Scientist: The target is an NTF2 fold immunity protein domain-containing protein from Bacteroidales.

Target sequence: MEDLEIKQEIERTIIAFFTEMNGWEIYCEDIDNNPDLSEKEKTELMKLKISSIFIQFCTSKDRKMGLPNCLSWGLEGSYKYDPSKETITDIERVTKNKFHVYTCIEKGLMKELHCYVCVCKSNKWLIDSKKRKWGDDTKWSNIYL

Starting binder: MSPSKKFKVYRIRSEIKVLQKLLQRIEKIPPKDPEEKEKIKQLIKDVKEWIEFLEKQLAKVMQ

Predicted complex (target, then binder):
Amino acid sequence: MEDLEIKQEIERTIIAFFTEMNGWEIYCEDIDNNPDLSEKEKTELMKLKISSIFIQFCTSKDRKMGLPNCLSWGLEGSYKYDPSKETITDIERVTKNKFHVYTCIEKGLMKELHCYVCVCKSNKWLIDSKKRKWGDDTKWSNIYL
Amino acid sequence: MSPSKKFKVYRIRSEIKVLQKLLQRIEKIPPKDPEEKEKIKQLIKDVKEWIEFLEKQLAKVMQ
């Protein structure tokens, strides 16, 4: 498969992941506001849905901190994932089975830059990890998905 | 406050702290020319607005 075809598959995967994660954050707001659910029930429902997303899009590794184990979602206006605000700026092959996907979130002139590490497992491109830097910074910091 | 709400507060406060450190770094950049001076001024404004937005969100969560 040519690099262009692989990049197109990775692009679709990243955009689908952003979309599903945005939907999960909205779902969490709805669940959190449901007076008919106990806190235990809310946690179980939120974990069930985020775990399904991670199984579909992410590598299967032990993520003790961050999603899907430690629930965290944004509120309207500050969602962690929003496909209308986070745009792919480059997709770069690193090795045979690894690509970096670079994205940008703009708020005026300030840029929040992400790098998603995507790896090939069993002929499927999956998201393994995420990094962030600000504007013209030279070094990336690891952050949770 | 429920455990999920406590974690939300922790995450918002952590992001504010990250942005405050970023703001301190930007405020120390010496501009090389008037055009860069104006860009740095706008960057400071943008980061302050993000911090203010998150502080409002934190206040809502803590109600």

Every structure and binding effect we discuss is computed, not measured.

Would R11F, L22F and V61L together mature the binder's predicted affinity?

Colleague: No, predicted affinity erodes, so the start remains the incumbent. In binder helix 1, F11 trades an awkward approach to the target's K80 for packing on S72, while F22 keeps target W134 but loses M110. Binder W50 also loses W134, and position 61 makes no steady contact either way. No one mutation can be blamed.

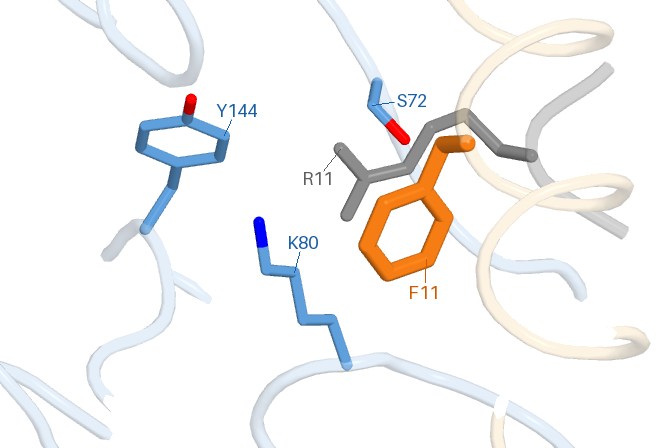
R11F beside target S72, K80 and Y144, with the old side chain gray, the new one orange and target residues blue. Throughout, dashed lines are the polar contacts of just the one model drawn; a bond that most other predictions lack is treated as absent in the text.

Scientist: Does L22K compromise recognition of the target?

Colleague: Yes, severely, according to the prediction, which finds no reliable pose. L22 lies against the target's M110 and W134, and that greasy patch probably accommodates a charged amine poorly.

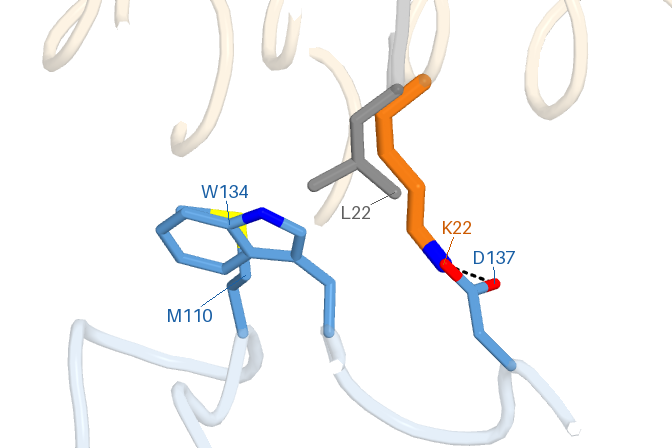
L22K with target M110, W134 and D137.

Scientist: Is the combination of F7D, V47D and F53M bad news for binding?

Colleague: Yes, predicted binding suffers badly, and the binder's placement becomes uncertain. F7 rested on target loop residues C70, L71 and S72. In helix 2, V47 grazed target M110 and F53 covered G77 and S78. Burying acids may be costly, but the mutations can't be separated.

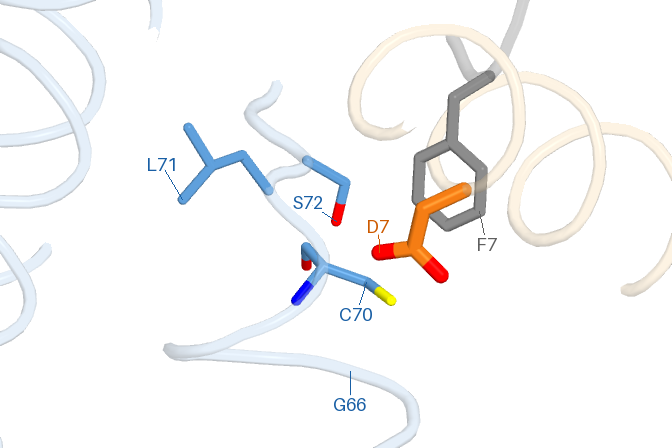
F7D with target G66, C70, L71 and S72.

Scientist: Is the S2T and F7N design predicted to bind less well than the incumbent?

Colleague: No, better binding is predicted, and it takes over. T2, in the binder's opening loop, meets target E39 as serine did. N7 only brushes target L71 and W73. The phenylalanine seems dispensable, though these contacts don't explain the gain.

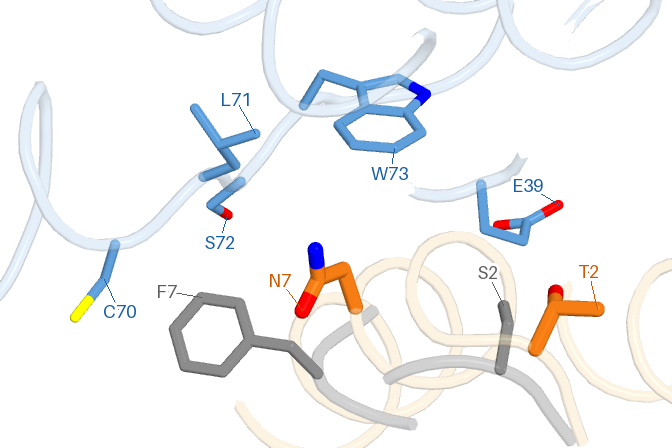
F7N and S2T with target E39, C70, L71, S72 and W73.

Scientist: With K8R and D46A, does the binder become less sticky?

Colleague: No, it is modelled as about equally sticky, and the incumbent stays. In helix 1, R8 keeps lysine's contacts with target E29 and W73, gives up the D32 salt bridge and gains a hydrogen bond to the W73 backbone. In helix 2, A46 loses aspartate's hydrogen bond to the target's L109 backbone. A gain and a loss may be cancelling.

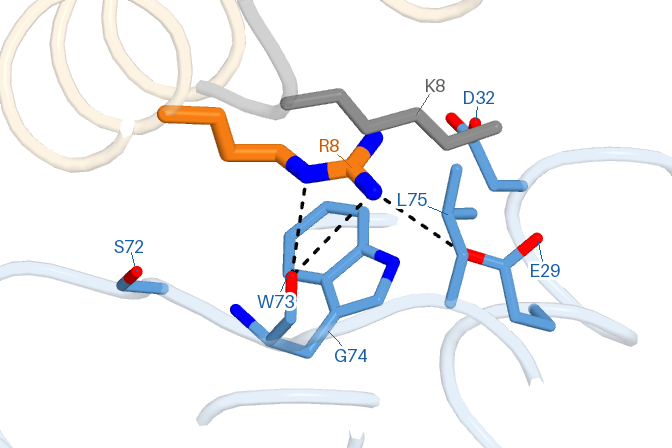
K8R with target E29, D32, S72, W73, G74 and L75.

Scientist: Is this binder improved by T2G and R25Y?

Colleague: It appears not; predicted binding worsens sharply, with no dependable pose. Glycine removes the side chain that touched target E39, and tyrosine cannot reproduce R25's salt bridge from helix 1 to target D137. Either loss could matter.

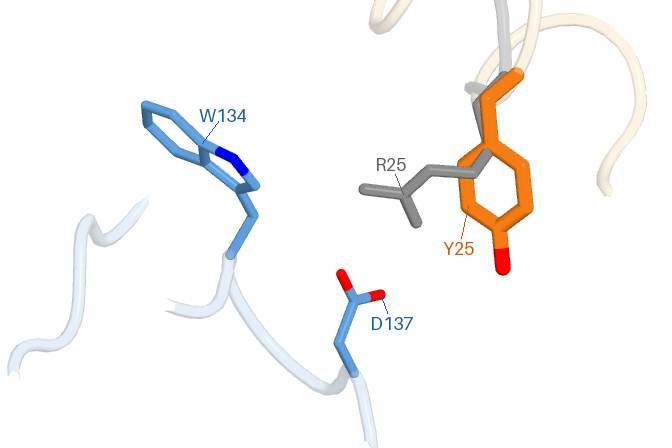
R25Y, overlaid on the earlier design's pose, with target W134 and D137.

Scientist: Would N7E with R11M be expected to mature affinity?

Colleague: No, computed affinity falls steeply, and again no pose is convincing. In the incumbent, R11 lies on target G74 and hydrogen bonds to the S78 backbone, which methionine's side chain cannot do. This is also another acid at position 7, near target L71, so that charge is a suspect too.

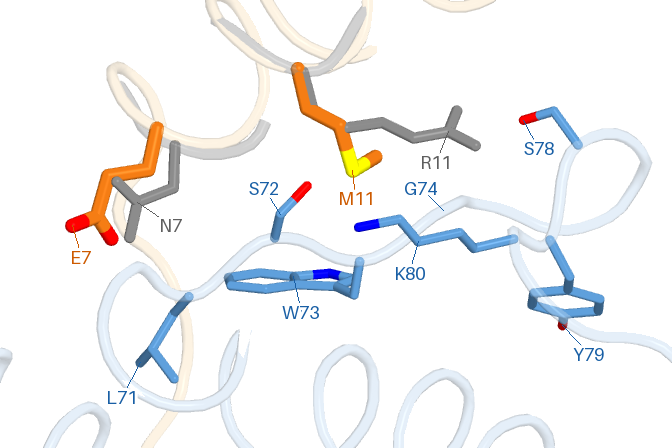
R11M and N7E, overlaid on the earlier design's pose, with target L71, S72, W73, G74, S78, Y79 and K80.

Scientist: Does K8R alone compromise recognition?

Colleague: No, predicted recognition improves, making this the incumbent. R8 gives up lysine's salt bridges to target E29 and D32, but both lies against W73 and hydrogen bonds to its backbone, a dual role that suits arginine's flat, donor-rich tip. Binder R11 now reaches target Y144 and the M65 backbone, and binder K60 reaches L75. By comparison, D46A apparently cancelled this benefit earlier.

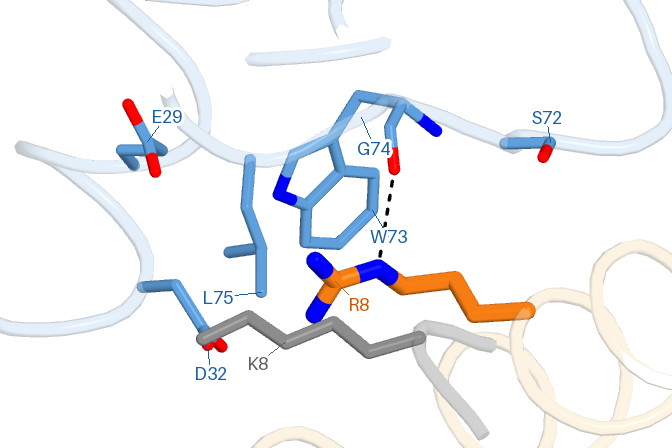
K8R with target E29, D32, S72, W73, G74 and L75.

Scientist: Are R8L and D46Q bad news for binding?

Colleague: Yes, binding is expected to suffer greatly. L8 still touches target W73 but cannot bond to its backbone, and the binder's recent contacts with M65 and L75 disappear. Q46 keeps the bond to the target's L109 backbone, though binder Q42 loses L109. The drop can't be assigned to either mutation.

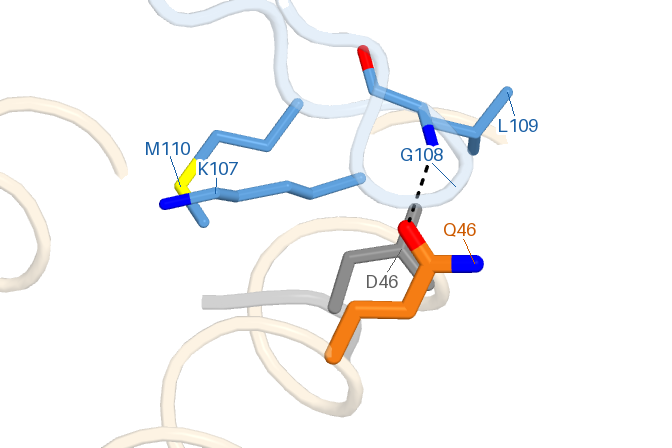
D46Q with target K107, G108, L109 and M110.

Scientist: Is weaker binding predicted with T2N, D46L and W50Y?

Colleague: Yes, much weaker binding is predicted. N2 adds a hydrogen bond to target E39, but L46 forfeits the one to the L109 backbone. In helix 2, Y50 hydrogen bonds to target K107 in place of tryptophan's packing on K107 and M110. Binder V18 and L43 also lose their hold on target W134 and L109, so the new bonds probably can't repay the losses.

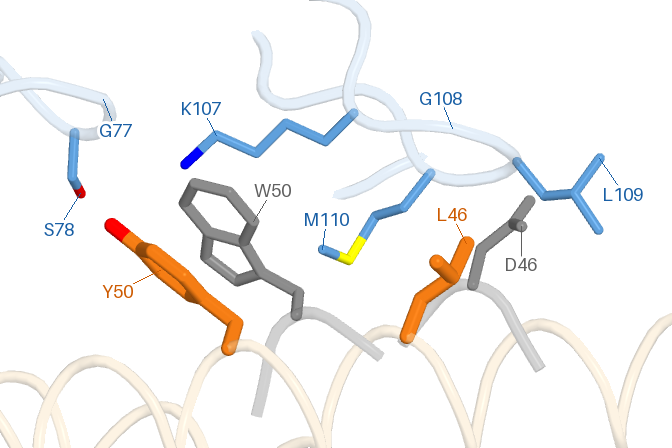
W50Y and D46L with target G77, S78, K107, G108, L109 and M110.

Scientist: Do T2S, V18Y and L22A make the binder less sticky?

Colleague: Yes, far less sticky in the prediction. Y18, in helix 1, adds packing on target R132 and hydrogen bonds to W134 and D137, while A22 still touches W134. But S2 hardly reaches target E39, and binder L43 and D46 lose packing on L109 and G108. Perhaps bulk at 18 props helix 2 away from the target.

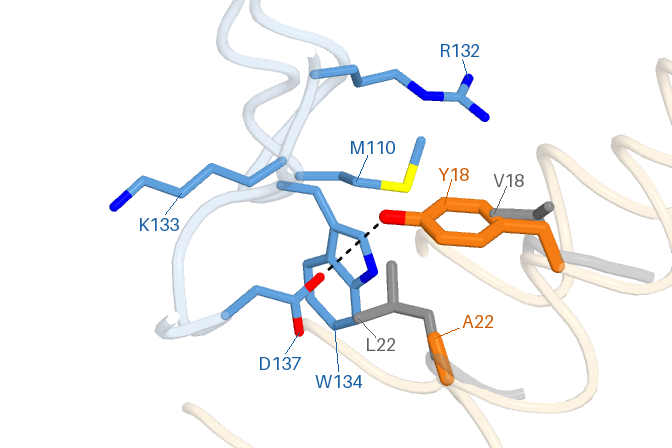
V18Y and L22A with target M110, R132, K133, W134 and D137.

Scientist: Is the binder improved by V47I and W50F?

Colleague: It appears not; computed binding worsens. I47 still meets target M110, and F50 still meets K107 and M110. The partners are unchanged, so the contacts leave this unexplained.

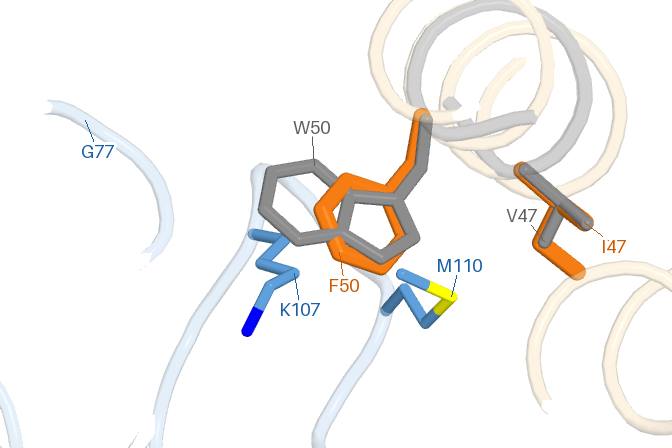
W50F and V47I with target G77, K107 and M110.

Scientist: Is V18A with L22Y predicted to be affinity-maturing?

Colleague: Yes, predicted affinity matures, and this becomes the incumbent. A18 only skims target W134, where valine packed. Y22 keeps W134 and extends to D137, and binder L19 gains target M110. Tyrosine's ring and hydroxyl plausibly suit a greasy patch with a polar rim. Small at 18 and large at 22 fares better than the reverse, though neither mutation is isolated.

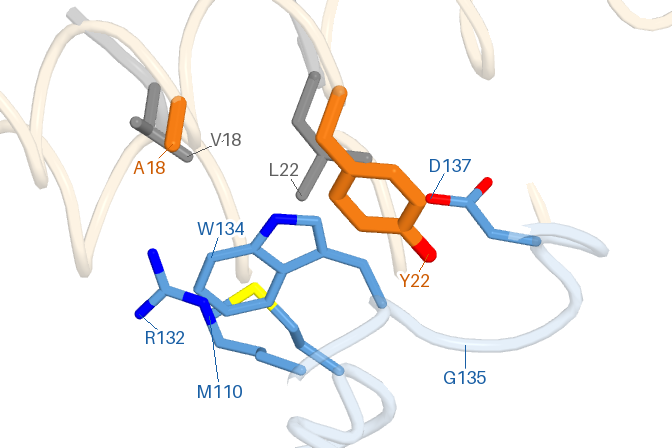
L22Y and V18A with target M110, R132, W134, G135 and D137.

Scientist: Do N7L and R8V compromise recognition?

Colleague: No, modelled recognition is essentially unaffected, so the incumbent stays. Hydrogen bonds to the target's L71 and W73 backbones go, leaving L7 against C70 and L71, and V8 against W73. Binder K5 gains a salt bridge to target D32. These gains may compensate, and losing R8's bond cannot by itself account for the earlier R8L design.

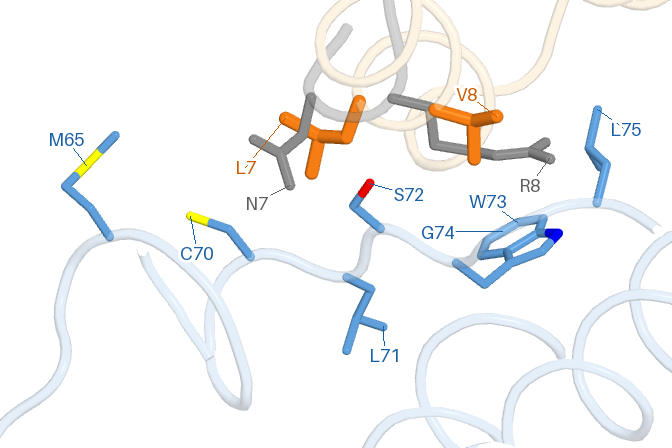
R8V and N7L with target M65, C70, L71, S72, W73, G74 and L75.

Scientist: Are S4I, E15D and W50E bad news for binding?

Colleague: No, good news: predicted binding rises, and we have a new incumbent. In helix 1, serine touched only target W73, whereas I4 also reaches T43 and L71. The shorter D15 keeps its salt bridge to target R132 without the close approach to like-charged E112. E50 retains packing on target K107 and M110 and adds a salt bridge to K107. Each is a plausible contributor.

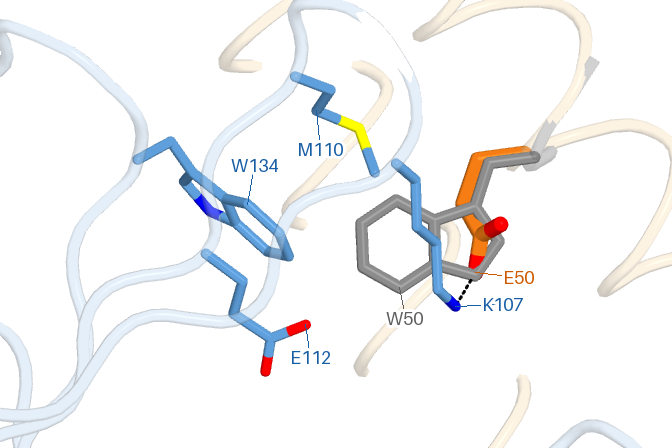
W50E with target K107, M110, E112 and W134.

Scientist: Is the design with R11F alone predicted to bind less well than the incumbent?

Colleague: No, comparable binding is predicted, so it isn't kept. F11 preserves packing on target S72 and Y144, adds G66 and removes the positive charge near K80. However, binder N7 loses its hydrogen bonds to the target's C70 and L71 backbones, which may offset that.

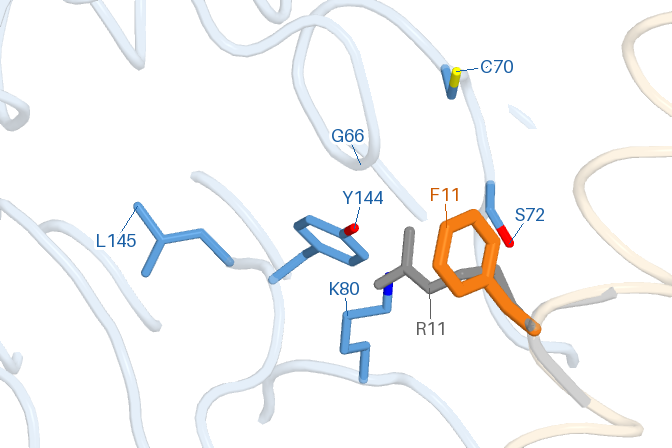
R11F with target G66, C70, S72, K80, Y144 and L145.

Scientist: Which design is best overall?

Colleague: The incumbent, carrying S2T, S4I, F7N, K8R, E15D, V18A, L22Y and W50E. It is predicted to bind far better than the start, with a confidently modelled interface.

Final binder: MTPIKKNRVYRIRSDIKALQKYLQRIEKIPPKDPEEKEKIKQLIKDVKEEIEFLEKQLAKVMQ

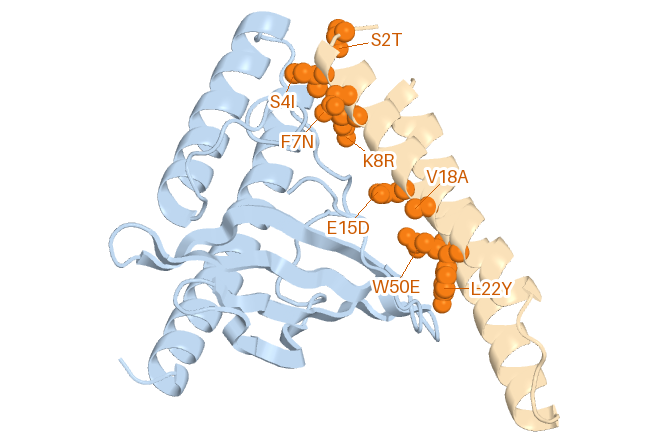
The final complex, target pale blue and binder pale orange, with side chains that differ from the start as orange spheres.

Scientist: What does this target want from a binder?

Colleague: Along the target's C70 to W73 loop, the predictions favor a hydrophobe at binder position 4, with N7 and R8 bonding to the backbone, although leucine and valine together serve about as well. Position 11 takes arginine or phenylalanine. Around target M110 and W134, they favor a small residue at 18, tyrosine at 22 and nonpolar L19, L43 and V47. Binder D15, R25 and E50 supply opposite charges to target R132, D137 and K107, while D46 holds the L109 backbone.

They argue most directly against lysine at 22 and alanine at 46. Acids at 7 or 47, bulk at 18 and losing R25 also look risky, but those were seen only alongside other mutations.